# Nanobody mutations against a Verrucomicrobiota protein

The target is a gamma-butyrobetaine hydroxylase-like N-terminal domain-containing protein from Verrucomicrobiota.

Target sequence: MQPSNIQVIGEELAIKWDDGGESFVRLAKLRKACPCAGCKGETDVMGNVYKGPERPYSPSSFQVHSLEFVGGYAVKPVWEDGHSTGLFAFDYLRAVADSPGDE

Starting nanobody, numbered sequentially along the chain: QVQLQESGGGLVQPGGSLRLSCAASGSTSSILLMGWYRQVPGKERELVATIYSNGYAAFADSARGRFTISRGNAKNTVYLQMNNLKPEDTAVYYCWSVFEDDESEPTWGQGTQVTVSS

Structure prediction before any mutation:
Amino acid sequence: MQPSNIQVIGEELAIKWDDGGESFVRLAKLRKACPCAGCKGETDVMGNVYKGPERPYSPSSFQVHSLEFVGGYAVKPVWEDGHSTGLFAFDYLRAVADSPGDE
Amino acid sequence: QVQLQESGGGLVQPGGSLRLSCAASGSTSSILLMGWYRQVPGKERELVATIYSNGYAAFADSARGRFTISRGNAKNTVYLQMNNLKPEDTAVYYCWSVFEDDESEPTWGQGTQVTVSS
């Protein structure tokens, strides 16, 4: 499945999926789920962390400047703090939106 | 230029298991993510599973709980372990990858057939 529509509404991302489903995810939750190496750290194929995650947030880290659709497989948020390295593949985006823990 | 080479497809009975593998060769850039799509004849390709270079993995609803995706020790290799296979899992499975120097253009493998027959 893939998004048919994505909008930023207040402090949430509202997603309409092409299977008819709808998701709402807080922008803070989305930012904390960013899958890029800077946000999640880097591991080798044996699971050892060799570059730790960076987590210095400011209020602008949770505000979205724009959203880019990439390659028909992902969306990339451009955050107001200048962060733009997170590729949210649609299966991951759906998993983040459906997961518990919404701070 | 990059080439993806898939293997591990075949015929299996319902409830059985298969392990697909995919190796990328010829890359001069780091892989951002790799994964698997599948296609039933007459239908569009659907995403099955994705793994990021940092090891983070995600799955489509149809695969969650039955499939796992992992990186191999060899550079730019991924595996899809498929358990408890059902006839509806019958499809051509395509490896795909996205490289750091071109996020907008995925590279696709040629596909491997998986057939689950009762």

Every structure and outcome here comes from computer prediction, and nothing was measured in a lab.

## F59K

The binder's Phe59, in CDR2, only grazes target Asp91. Would F59K be worth keeping?

Yes, predicted binding improves, and this design becomes the current lead. Lys59 also just grazes Asp91, while binder Thr50 gains packing on target Ala89 and Asp91, and binder Tyr56 leaves target Tyr92. A positive charge near the aspartate may help, though no salt bridge appears.

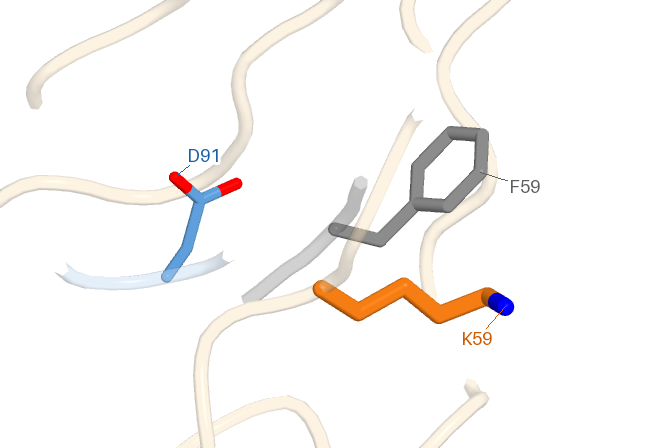
F59K near target Asp91, with the old side chain in gray, the new one in orange and target residues in blue. These views use one predicted model apiece and draw its polar contacts as dashes; the discussion ignores those that don't recur across predictions.

## Y52K

In CDR2, binder Tyr52 packs against target Pro35, Leu87 and Tyr92 and hydrogen-bonds to the backbone of Leu87 and Ala89. Does Y52K improve or worsen binding?

It sharply worsens predicted binding, so Tyr52 stays. No reliable pose emerges. A flexible, charged lysine is probably a poor substitute for a ring among these largely nonpolar neighbors.

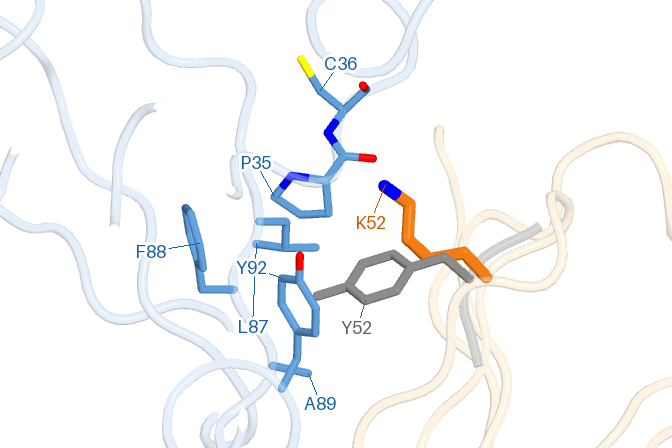
Y52K laid onto the earlier design's pose, with target Pro35, Leu87, Ala89 and Tyr92.

## N54P

The binder's Asn54, in CDR2, hydrogen-bonds to the backbone of target Pro35. Does N54P compromise recognition?

No, predicted recognition is about the same, and the current lead stands. Pro54 gives up the bond and only brushes target Thr43, while binder Ala60 gains packing on target Asp91. The bond appears dispensable.

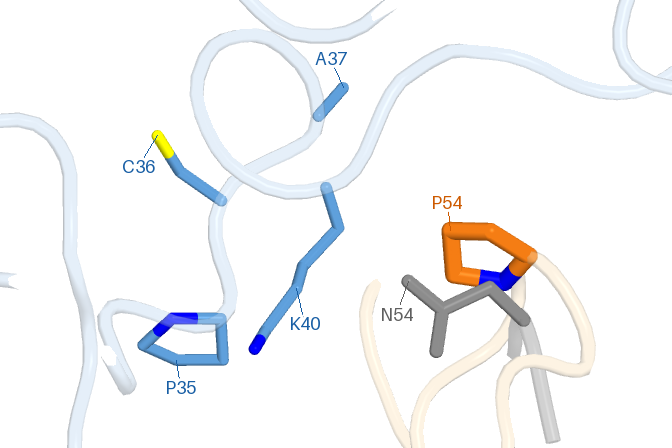
N54P beside target Pro35, Cys36, Ala37 and Lys40.

## A58F

Binder Ala58, in CDR2, rests on target Asp91 and Tyr92. If A58F were adopted, would binding benefit?

Not especially; predicted binding barely changes, and Ala58 is retained. Phe58 packs on target Tyr92 and Ala95, and binder Asn54 gains contacts with target Cys36, Ala37 and Gly41. However, binder Thr50 loses its packing on target Ala89 and its hydrogen bonds to Asp91, so gains and losses may cancel.

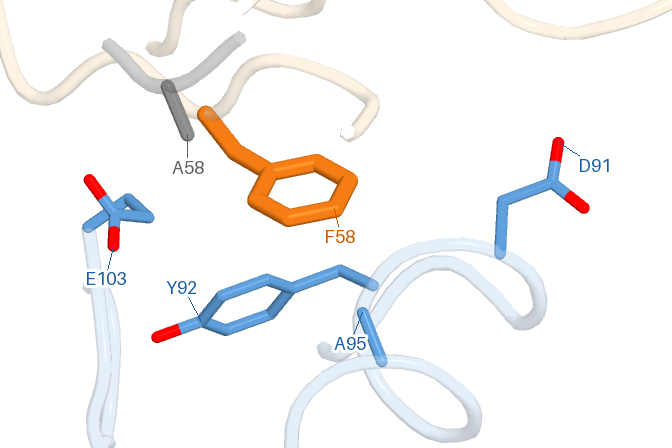
A58F, with the old binder laid onto the new pose, near target Asp91, Tyr92 and Ala95.

## T50K

The binder's Thr50, in CDR2, packs on target Ala89 and Asp91 and hydrogen-bonds to Asp91 through both side chain and backbone. Is binding better or worse with T50K?

It is predicted to be far worse, and the mutation is dropped. The model cannot place this binder with confidence. Lysine could complement the aspartate's charge, but is probably too long for a spot that threonine fits closely.

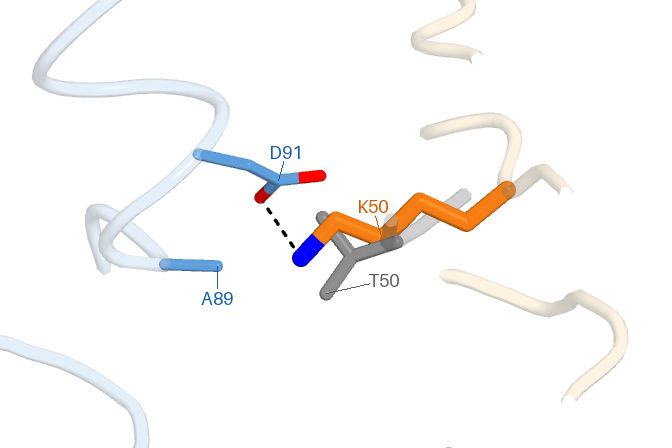
T50K with target Ala89 and Asp91.

## S104L

In CDR3, binder Ser104 lightly touches target Val70 and Gly71. Does S104L compromise recognition?

Yes, predicted recognition declines, so Ser104 stays. Leu104 packs on Val70 and makes a backbone hydrogen bond to target Tyr73, and binder Tyr56 regains target Tyr92. But binder Glu103 loses its own bond to Tyr73, its salt bridge with target Lys76 and its packing on target Leu87. The larger residue seems to displace a more useful neighbor.

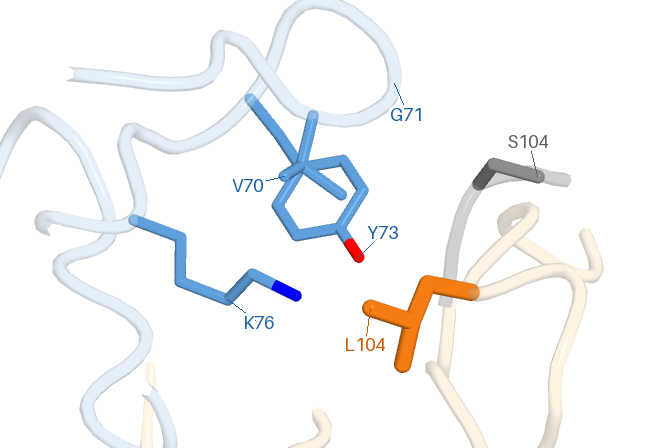
S104L among target Val70, Gly71, Tyr73 and Lys76.

## A58L and K59R

Binder Ala58 packs on target Asp91 and Tyr92, and binder Lys59 skims Asp91. Would A58L and K59R together be worth keeping?

No, predicted binding falls steeply, and neither is kept. There is no dependable pose, and the blame cannot be divided. Bulk at position 58 is an incomplete explanation, since phenylalanine is tolerated there.

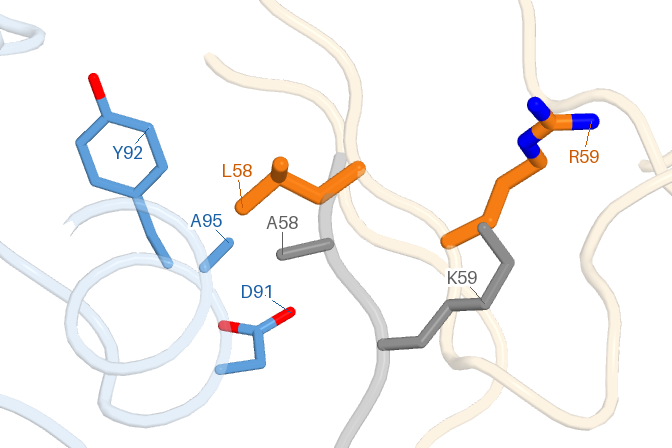
A58L and K59R near target Asp91, Tyr92 and Ala95.

## Y52E

Binder Tyr52 lies against target Pro35, Leu87 and Tyr92 and bonds to the target backbone. Does Y52E improve or worsen binding?

It greatly worsens predicted binding and is set aside. No convincing complex forms. With both charges faring badly, the likely problem is losing the tyrosine and putting a charge against nonpolar surface.

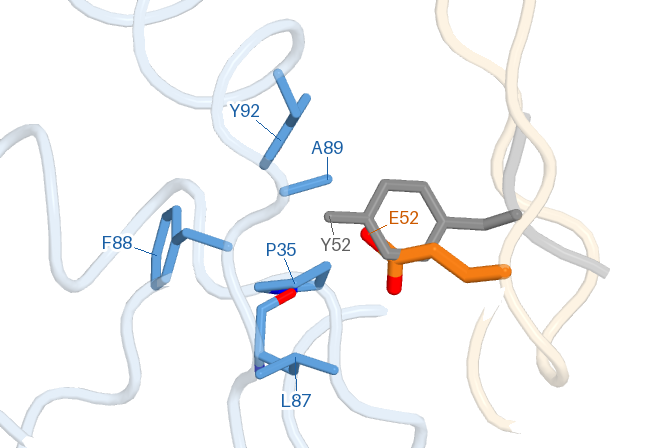
Y52E with target Pro35, Leu87, Ala89 and Tyr92.

## V98M

The binder's Val98, in CDR3, packs against target Tyr73. Does V98M compromise recognition?

Yes, severely in the prediction, so Val98 remains. The model settles on no trustworthy pose. Methionine is also hydrophobic, which suggests that valine's compact, branched shape matters here.

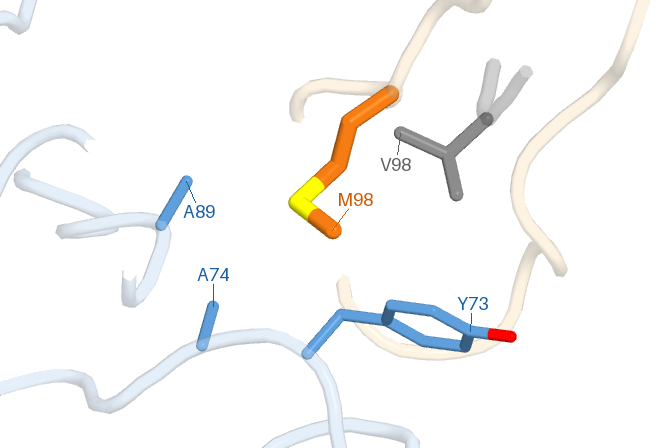
V98M near target Tyr73, Ala74 and Ala89.

## L33G and A58G

Binder Leu33, in CDR1, packs on target Tyr73, and binder Ala58 on target Asp91 and Tyr92. If L33G and A58G were adopted, would binding benefit?

No, predicted binding drops heavily, and the current lead stands. The pose becomes uncertain. Both glycines remove packing surface and may loosen the backbone, so either or both could be responsible.

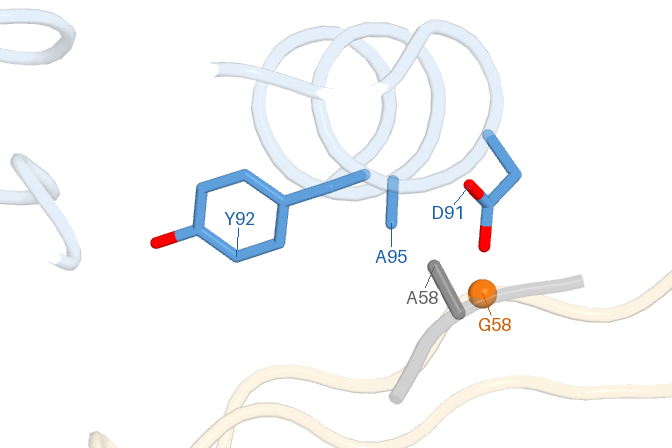
A58G near target Asp91, Tyr92 and Ala95.

## Y52L

Binder Tyr52 combines packing on target Pro35, Leu87 and Tyr92 with hydrogen bonds to the target backbone. Is binding better or worse with Y52L?

It is predicted to be much worse, and tyrosine is retained. No credible pose is found. Hydrophobicity alone seems insufficient, as leucine lacks both the flat ring and the hydroxyl.

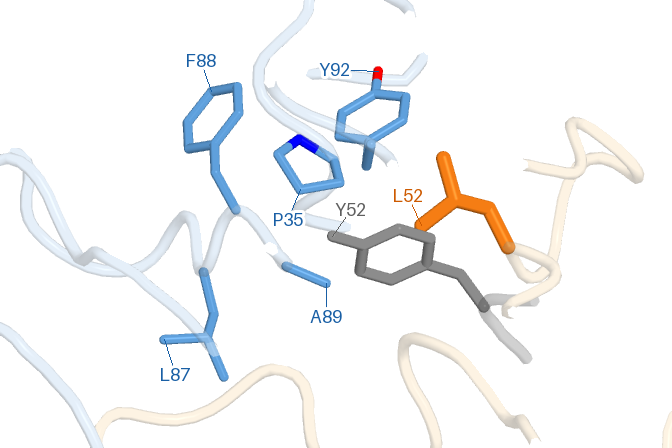
Y52L with target Pro35, Leu87, Ala89 and Tyr92.

## G55A and P106L

Binder Gly55, in CDR2, has no steady target contact, while binder Pro106, in CDR3, packs on target Tyr73. Do G55A and P106L together compromise recognition?

No, predicted recognition improves, and both join the current lead. Leu106 keeps Tyr73 and also reaches target Gly71, while Ala55 still makes no lasting contact. The wider packing is a plausible cause, but alanine could also steady CDR2, and neither mutation is tested alone.

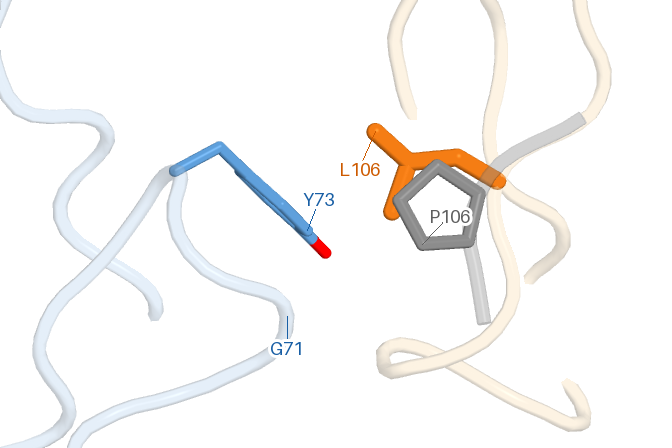
P106L against target Gly71 and Tyr73.

## N54D

Binder Asn54 hydrogen-bonds to the backbone of target Pro35. Would N54D be worth keeping?

Not particularly; predicted binding hardly moves, so Asn54 stays. Asp54 trades the hydrogen bond for a salt bridge with target Lys40. Together with the proline result, this suggests a tolerant position where neither interaction is decisive.

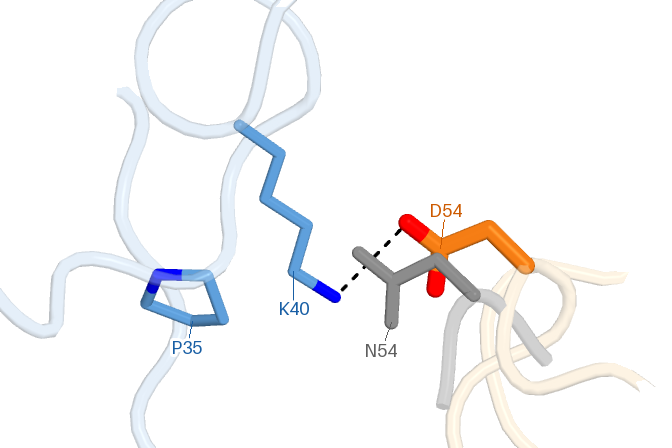
N54D with target Pro35 and Lys40.

## S104N

Binder Ser104 makes only glancing contact with target Val70 and Gly71. Does S104N improve or worsen binding?

It worsens predicted binding by a wide margin and is not kept. Asn104 gains a backbone hydrogen bond to target Tyr73, but binder Glu103 comes off target Leu87 and binder Leu106 off target Gly71. Like leucine, asparagine may be too large to leave its neighbors undisturbed.

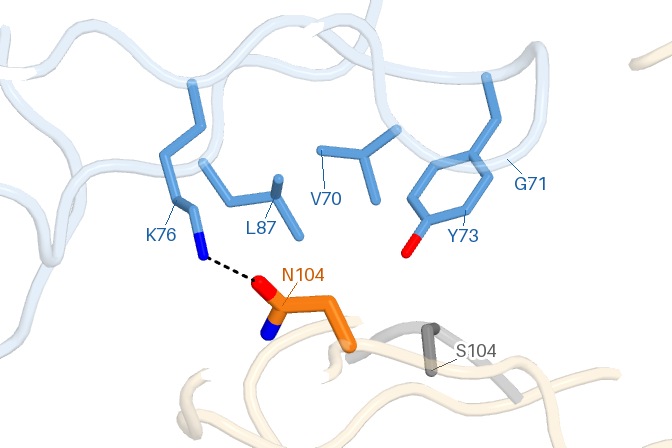
S104N among target Val70, Gly71, Tyr73, Lys76 and Leu87.

## V98Y

Binder Val98 sits against the ring of target Tyr73. Does V98Y compromise recognition?

Yes, predicted recognition suffers badly, and valine is retained. No pose can be assigned with confidence. Both methionine and tyrosine are larger than valine, so space here is probably tight.

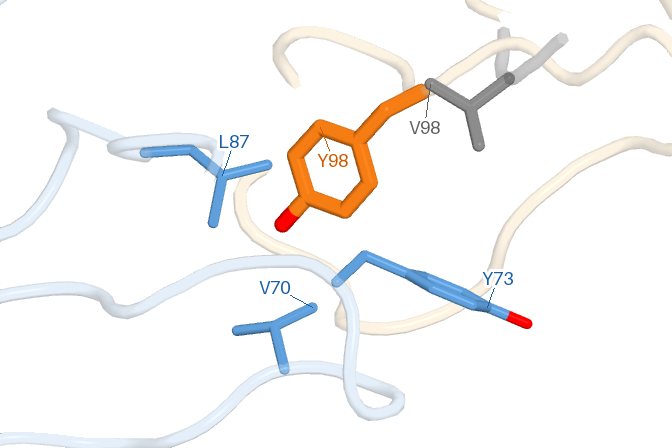
V98Y near target Val70, Tyr73 and Leu87.

## W96M

The binder's Trp96, in CDR3, packs on target Tyr73. If W96M were adopted, would binding benefit?

Yes, predicted binding improves, making this the current lead. Met96 has no steady target contact, and binder Tyr37 loses a hydrogen bond to the backbone of target Gly72. The contacts do not explain the gain, though removing a bulky ring might ease crowding.

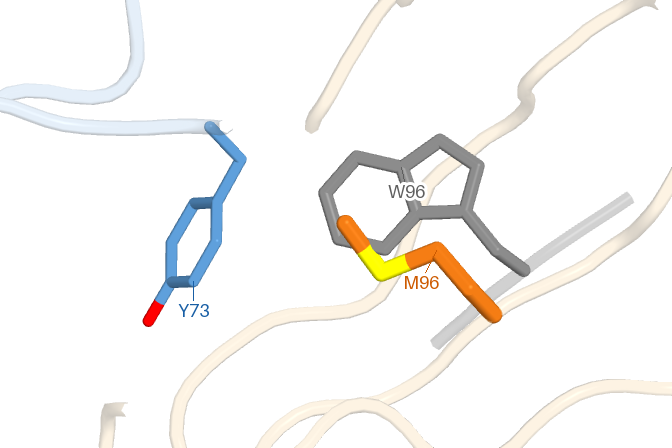
W96M beside target Tyr73.

## L106M

Binder Leu106 packs on target Gly71 and Tyr73. Is binding better or worse with L106M?

It is predicted to be worse, so Leu106 stays. Met106 keeps Tyr73 but loses Gly71, suggesting that leucine's branched end covers this patch better.

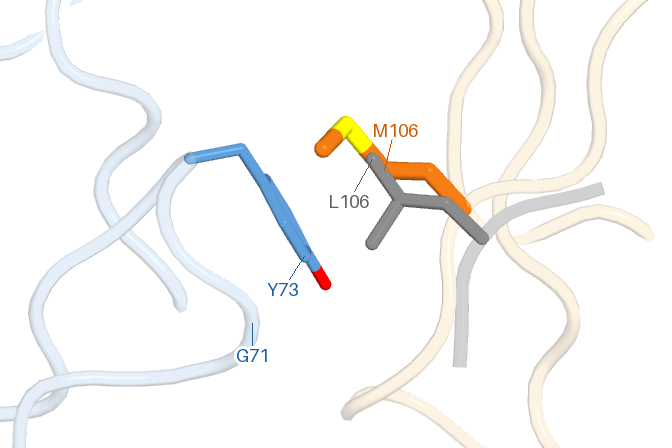
L106M with target Gly71 and Tyr73.

## Y52V

Binder Tyr52 spans target Pro35, Leu87 and Tyr92 and bonds to the backbone of Leu87 and Ala89. Does Y52V compromise recognition?

Yes, predicted recognition deteriorates sharply, and the current lead stands. The model finds no firm placement. Valine is much shorter and, like lysine, glutamate and leucine, presumably cannot reproduce tyrosine's combination of ring packing and hydrogen bonding.

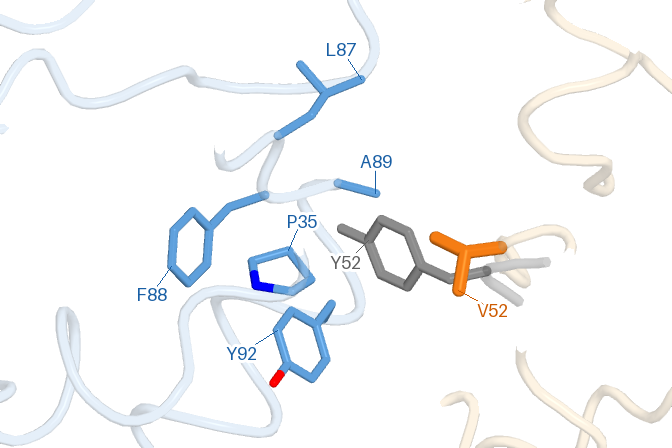
Y52V with target Pro35, Leu87, Ala89 and Tyr92.

## E103L

In CDR3, binder Glu103 forms a salt bridge with target Lys76, packs on target Leu87 and makes a backbone hydrogen bond to target Tyr73. Would E103L be worth keeping?

No, predicted binding declines, and glutamate is retained. Leu103 preserves the packing and the backbone bond, which points to the lost salt bridge as the cause.

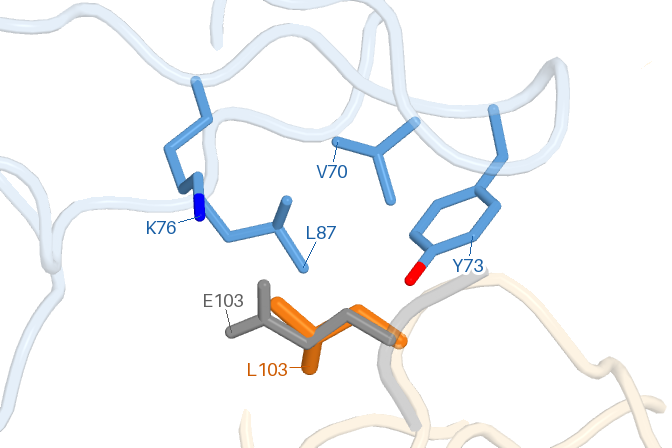
E103L among target Val70, Tyr73, Lys76 and Leu87.

## The final design

The best design carries G55A, F59K, W96M and P106L. Its predicted binding is far better than that of the starting nanobody, with moderate confidence in the modelled interface.

Final sequence: QVQLQESGGGLVQPGGSLRLSCAASGSTSSILLMGWYRQVPGKERELVATIYSNAYAAKADSARGRFTISRGNAKNTVYLQMNNLKPEDTAVYYCMSVFEDDESELTWGQGTQVTVSS

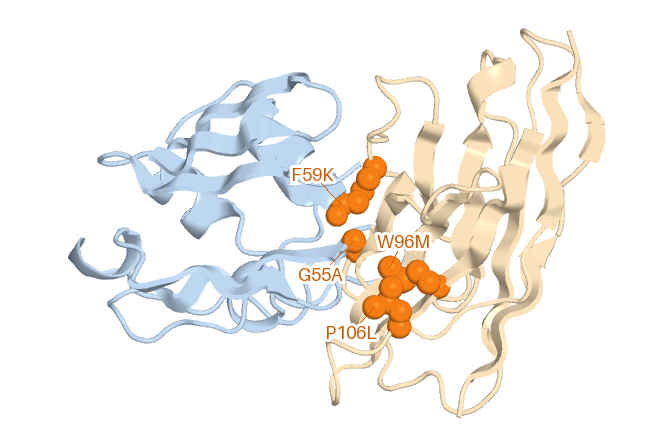
The final complex, with the target in pale blue, the binder in pale orange and the mutated side chains as orange spheres.

## What does this target want from a binder?

In CDR2, the predictions favor tyrosine at position 52, packing on target Pro35, Leu87 and Tyr92 while bonding to the target backbone. They also favor a short, hydrogen-bonding threonine at 50 against target Asp91, with lysine rather than phenylalanine nearby at 59. Binder position 54 is forgiving, and 58 accepts alanine or phenylalanine.

Around target Tyr73, they favor well-fitted aliphatic side chains: a compact valine at binder position 98 and a leucine at 106 that also reaches target Gly71. Binder Leu33 packs here too, though it is never mutated alone, and methionine is preferred to tryptophan at 96. An acidic residue at binder position 103 pairs with target Lys76, helped by a small serine at 104.

The predictions argue against charged or aliphatic replacements for binder Tyr52, lysine at 50, larger residues at 98 or 104, and removing the charge at 103. A new contact tends to bring no predicted benefit when it costs neighboring residues theirs.